The target is a subunit of the KEOPS complex from an unclassified member of Candidatus Bathyarchaeota, or possibly one domain of that subunit. Its site combines an exposed strand edge with a neighboring helical face, where leucines sit among charged residues.

Target sequence: MAEARIRLTYEDEATARAVHEAISPDNYQAPEGIDVEAEREGAMLRIRVKTRRLRSLLPTLDDLLACVQAAERALEAVEGRKI

Starting design, a 72-residue minibinder: GPLRVRIPFDTKKRRVEVEFIIPNEQARAMSRSEFRAYLRRLLRAVIDRLIDGDNPSAKRQMRRALDEVDRQ

This is the structural model for those sequences.
């Protein structure tokens, strides 16, 4: 199994919670032969990506990290509207 | 044991630590040059997605990881 471990420590728990939700099984569907697990502890998010084949790791990471970015940017847009 | 490549860096948004754990049998199924090119693509994908703008520390860590592969 090829594996990527990603730890993201944010400035606040709200951001970590939003990113965690975005990559949860309800919102992110991993293809067969790929295992994505995410755990949040306060403002810290731990992500493990396991693939049977090394060649699957790159496209899986790119898709997953795009979801992370989207969630982060969505929260930034909400903060930018604060008055 | 398995090949481990670790990249710790900070950005304005968050602290990032990434570790790749690649079984030797899968690394050896590629030629050295193919494996190095793939590892470069992995590292670049992470950097492009997680690092906003220029980050010299992340660039240094990527270079170090690729150099280590060349020495193996």
């Amino acid at each position: 199994m090829a594996e990527a471990r990603i730890r993201l420590t944010y400035e606040d728990e709200a951001t970590a919670r939003a990113v965690h939700e975005a990559i949860s099984p309800d919102n992110y569907q991993a293809p067969e032969g790929i295992d994505v697990e995410a755990e949040r502890e306060g403002a810290m998010l731990r992500i493990r990506v396991k693939t049977r084949r090394l060649r699957s790791l790159l496209p899986t990471l790119d898709d997953l990290l795009a979801c992370v970015q989207a969630a982060e940017r969505a929260l930034e847009a909400v903060e930018g509207r604060k008055i | 044991g398995p090949l481990r490549v670790r990249i710790p860096f900070d950005t304005k948004k968050r602290r990032v630590e990434v570790e790749f754990i690649i079984p030797n049998e899968q690394a050896r199924a590629m030629s050295r040059s193919e494996f190095r090119a793939y590892l470069r693509r992995l590292l670049r994908a992470v950097i492009d997605r997680l690092i906003d703008g220029d980050n010299p520390s992340a660039k240094r860590q990527m270079r170090r990881a690729l150099d280590e592969v060349d020495r193996q």

The binder pairs its second strand with the target's edge and lays its second helix against the leucines. All structures and outcomes here are computed, not measured. Each step makes one or two substitutions in the parent, meaning the best design so far.

Before P23E and Q26E go on an order sheet, do they hurt binding? No, the pair is predicted to be essentially neutral. In a binder loop, E23 gives up proline's contact with target A2 but gains a backbone hydrogen bond to target M1. In the first helix, E26 keeps glutamine's hydrogen bond to the backbone of target L54, loses the one to R52, and adds contacts with M1 and R53. The trades may cancel, and the parent stays.

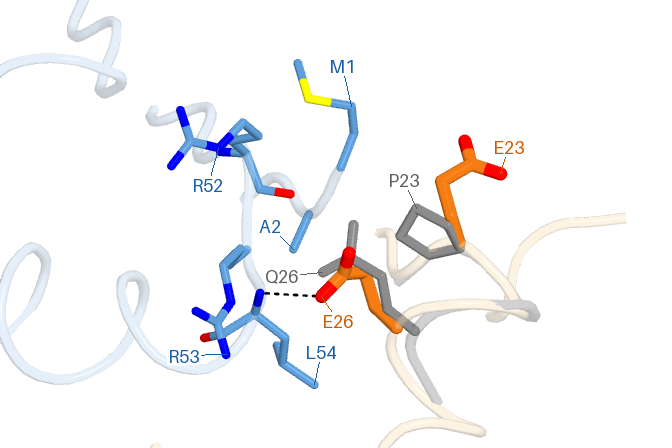
Q26E and P23E near target M1, A2 and R52 to L54, with old side chains gray, new ones orange and target residues blue. These views use one predicted model apiece and draw its polar contacts as dashes; the discussion ignores those that don't recur across predictions.

If Q26W and Y38I were the only differences from the parent, would binding stay the same? No, it is predicted to decrease. Binder Q26 and Y38, on the first and second helices, both hydrogen-bond to the target backbone around L54, and neither replacement does. I38 also falls short of target R55 and L58. Either substitution could be responsible, and both are dropped.

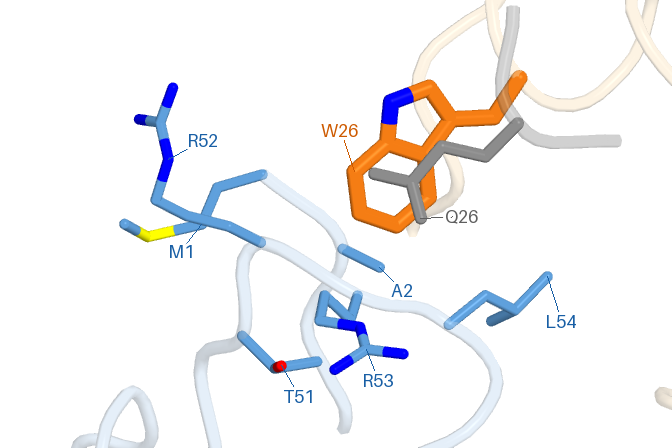
Q26W beside target M1, A2 and T51 to L54.

Is binding diminished in the R14K variant? No, the prediction is that it improves. On the binder's second strand, lysine preserves arginine's contact with target Y10 and its salt bridge to E72, though it no longer packs against that glutamate. The contacts don't explain the gain. R14K is carried forward.

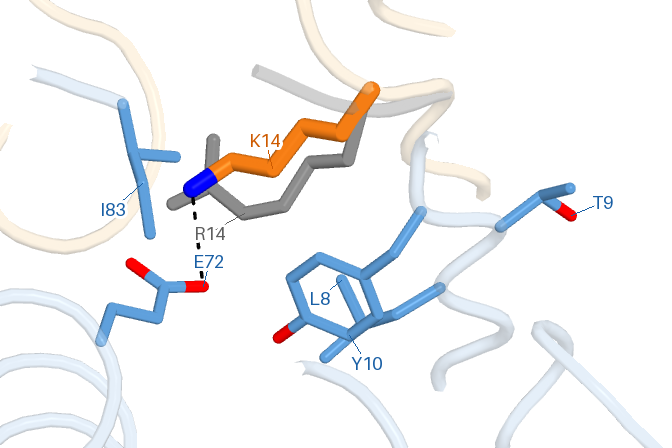
R14K with target L8, T9, Y10, E72 and I83.

Would R41E make the binder hold on any differently? No, modelled binding is essentially unchanged. Arginine and glutamate both lean on target L58 from the second helix, which suggests that charge matters little here. The parent keeps R41.

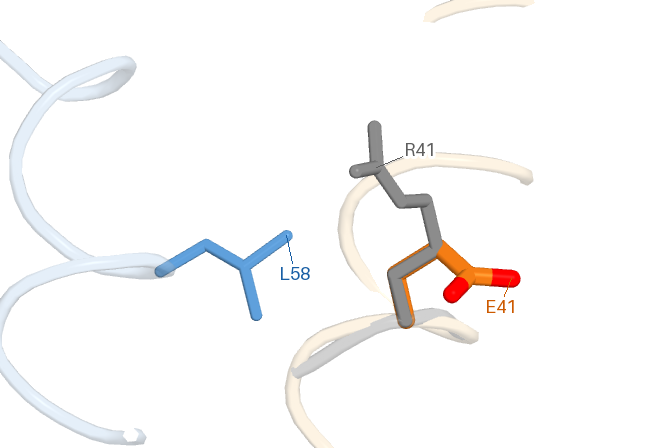
R41E next to target L58.

True or false: would K14T with V18D outperform the parent? False, the pair is predicted to do far worse. On the pairing strand, T14 still touches target Y10 but loses the salt bridge to E72. Binder V18 rested against target I6, whereas D18 only grazes R5 and I6. A lost charge pair and an aspartate in a greasy spot are both plausible costs, and neither substitution is kept.

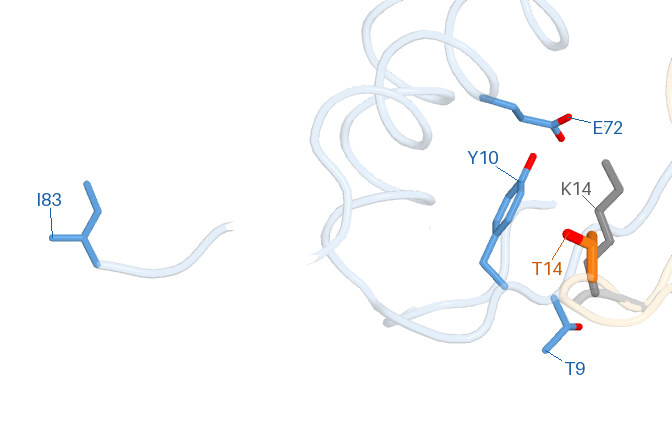
K14T with target T9, Y10, E72 and I83.

Does I21Y strengthen the binder's hold? No, predicted binding gets weaker. The backbone hydrogen bond to target E3 survives, but where isoleucine lay against both E3 and R5, tyrosine packs only against R5. A branched, strand-favoring side chain may suit this end of the pairing better, and I21 stays.

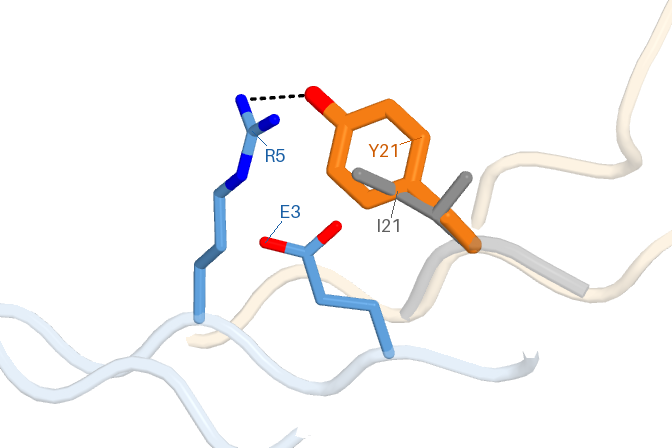
I21Y beside target E3 and R5.

Before anyone orders V18A, does it hurt binding? No, it is actually predicted to help. Alanine gives up valine's packing against target I6 and only brushes R5 and I6, while binder F35 loses touch with target L54. These contacts offer no clear reason why a smaller side chain helps in mid-strand. V18A joins the parent.

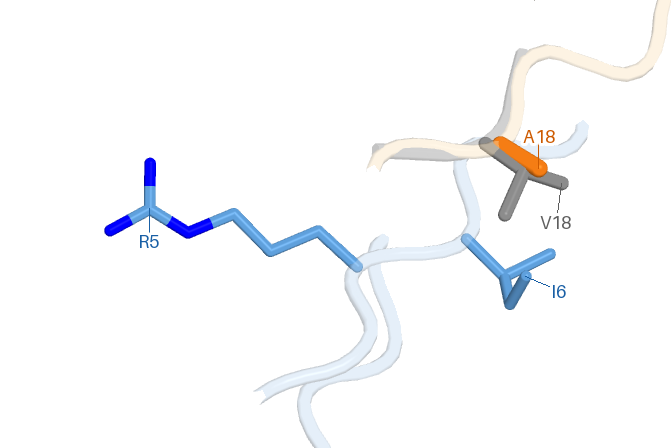
V18A opposite target R5 and I6.

With P2A as the only change, would binding remain the same? Yes, it is expected to stay about level. Neither proline nor alanine makes lasting contact with the target from this loop at the start of the binder. P2A is left behind.

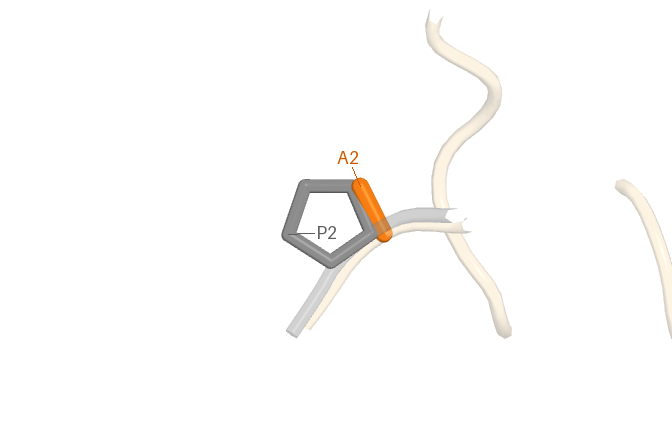
P2A, with no target residue near enough to draw.

Is binding diminished when E17K and P23F come together? No, it is computed to be about the same. Strand residue 17 keeps its backbone bond to target R7, but a salt bridge gives way to two neighboring positive charges. Meanwhile binder F23 and E25 gain hydrogen bonds to the backbone of target M1, and binder K13 pairs with target E76. Gains may offset losses, and the parent is unchanged.

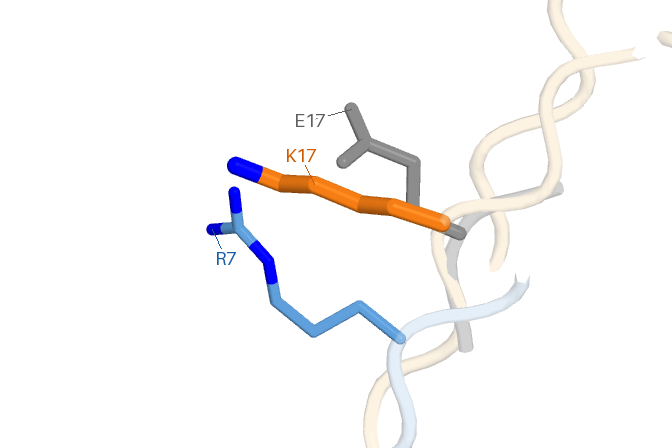
E17K beside target R7.

Would R49Y bind any differently from the parent? Yes, far more weakly, by prediction. From the second helix, R49 forms a salt bridge with target D62, hydrogen-bonds to Q69, and lies along L65 and A66. Tyrosine retains only the L65 contact. Arginine's long stem and charged tip seem well matched to this mixed surface, and it stays.

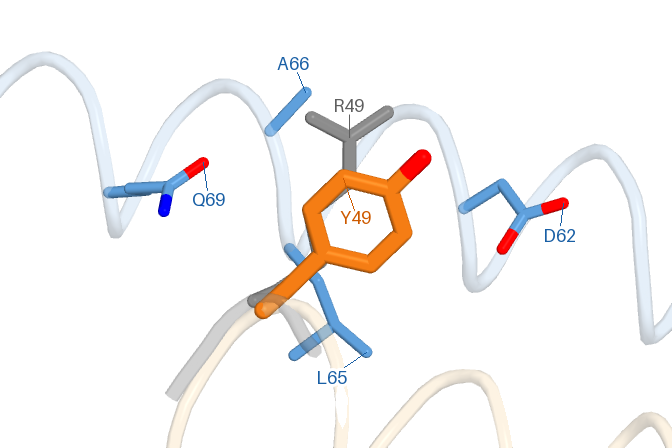
R49Y among target D62, L65, A66 and Q69.

True or false: would I7L with E19L beat the parent? True, the pair is predicted to bind better. L19 keeps the strand's backbone bond to target R5 and replaces a salt bridge with packing, presumably along the arginine's hydrocarbon stem. Elsewhere, binder E17 settles against target R7, F35 regains target L54, and D52 forms a salt bridge with target R73. Position 7, on the first strand, has no stable target contact before or after, but could act through the fold. Both substitutions are carried forward, with the credit unresolved.

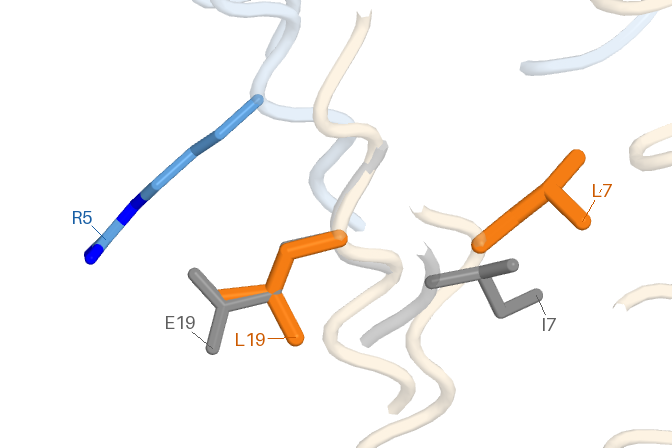
E19L and I7L, shown with target R5.

Does Q26N tighten the binder's grip? No, predicted binding stays roughly where it was. The shorter amide still hydrogen-bonds to the backbone of target R52 but lets go of L54. Binder M30 picks up contacts with target L54 and R55, perhaps compensating. Q26 remains.

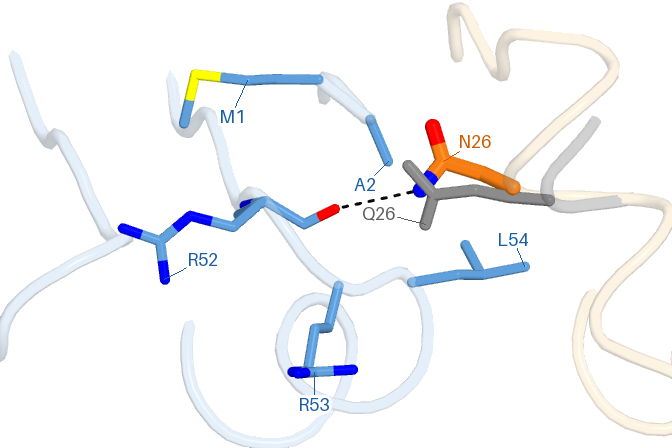
Q26N near target M1, A2 and R52 to L54.

Suppose R15F were up for ordering: does it hurt binding? No, it is essentially neutral in the prediction. This strand position bonds to target T9 through its backbone, which either residue can supply. The parent keeps R15.

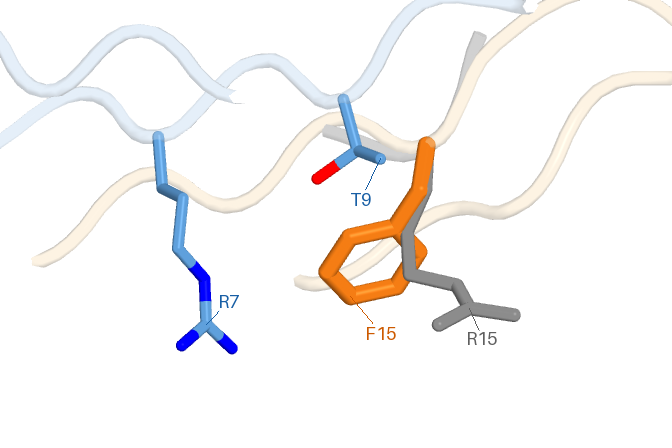
R15F with target R7 and T9.

If E17K alone separated a variant from the parent, would binding hold steady? No, it is predicted to fall sharply. The backbone bond to target R7 persists, but glutamate's salt bridge and packing vanish, leaving like charges side by side. The earlier, tolerated E17K came with P23F, in a binder that still had I7 and E19, so its cost appears to depend on context. E17 stays.

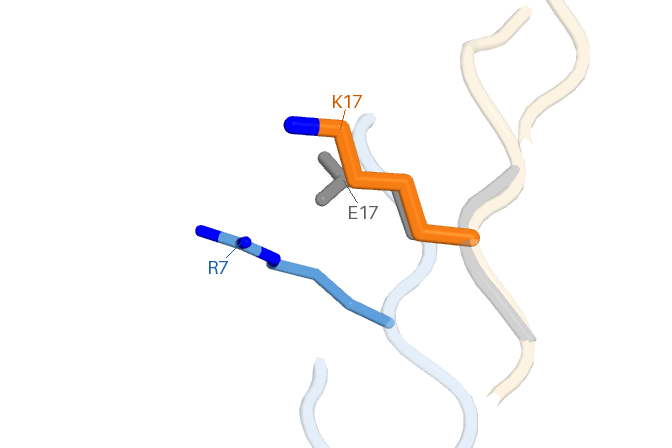
E17K opposite target R7.

Is binding diminished in the L42W variant? Yes, predicted binding is greatly diminished. On the second helix, tryptophan keeps leucine's contacts with target L57 and L58 and adds L61. However, binder F35 loses target L54, Y38 loses its hydrogen bond to target R55, and I21 comes off target R5. The large ring probably crowds the interface, and it is dropped.

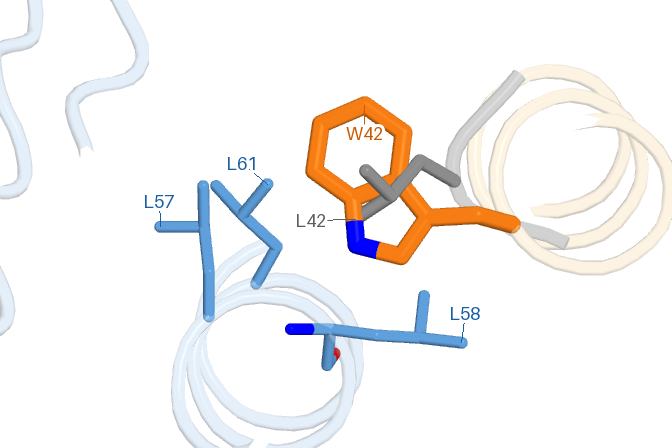
L42W against target L57, L58 and L61.

Would L50M change how well the binder binds? No, there is essentially no predicted difference. From the second helix, leucine touches target L65, while methionine also reaches L8 and V68. The wider reach brings no clear benefit, and L50 stays.

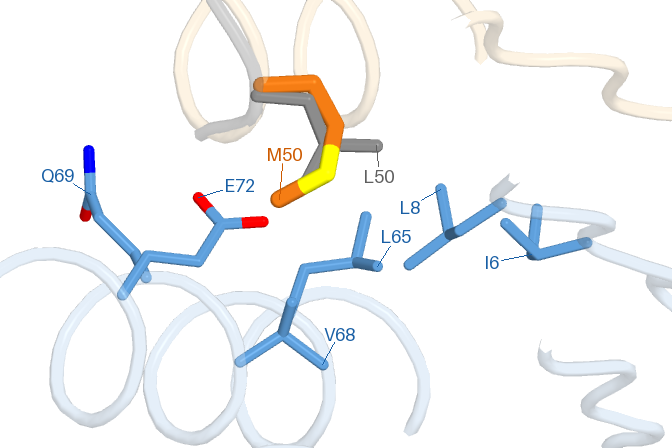
L50M among target I6, L8, L65, V68, Q69 and E72.

The best design overall carries I7L, R14K, V18A and E19L, and it is predicted to bind far better than the starting design, with a confidently modelled interface.

Final sequence: GPLRVRLPFDTKKKRVEALFIIPNEQARAMSRSEFRAYLRRLLRAVIDRLIDGDNPSAKRQMRRALDEVDRQ

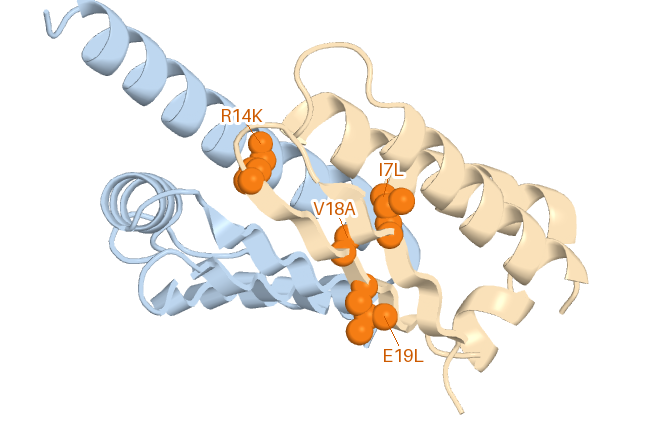
The final complex, with the target pale blue, the binder pale orange and side chains that differ from the start as orange spheres.

For this target, the predictions favor a binder strand paired along the edge from target E3 to T9. On that strand they prefer lysine at 14 facing target E72, glutamate at 17 facing target R7, a small alanine at 18, and isoleucine over tyrosine at 21. Leucine at 19 suits target R5, at least alongside I7L.

Against the helical face, they favor leucine at binder position 42 and arginine at 49, reaching target D62 and Q69. They also favor hydrogen bonds from binder positions 26 and 38 to the backbone around target L54, although Y38 was never changed alone. Binder positions 2, 15, 41 and 50 tolerate the alternatives tried. The things to avoid are large aromatics at 42 or 49, lysine at 17 on its own, and the pairs K14T with V18D and Q26W with Y38I. Extra contacts alone are no guarantee of better predicted binding.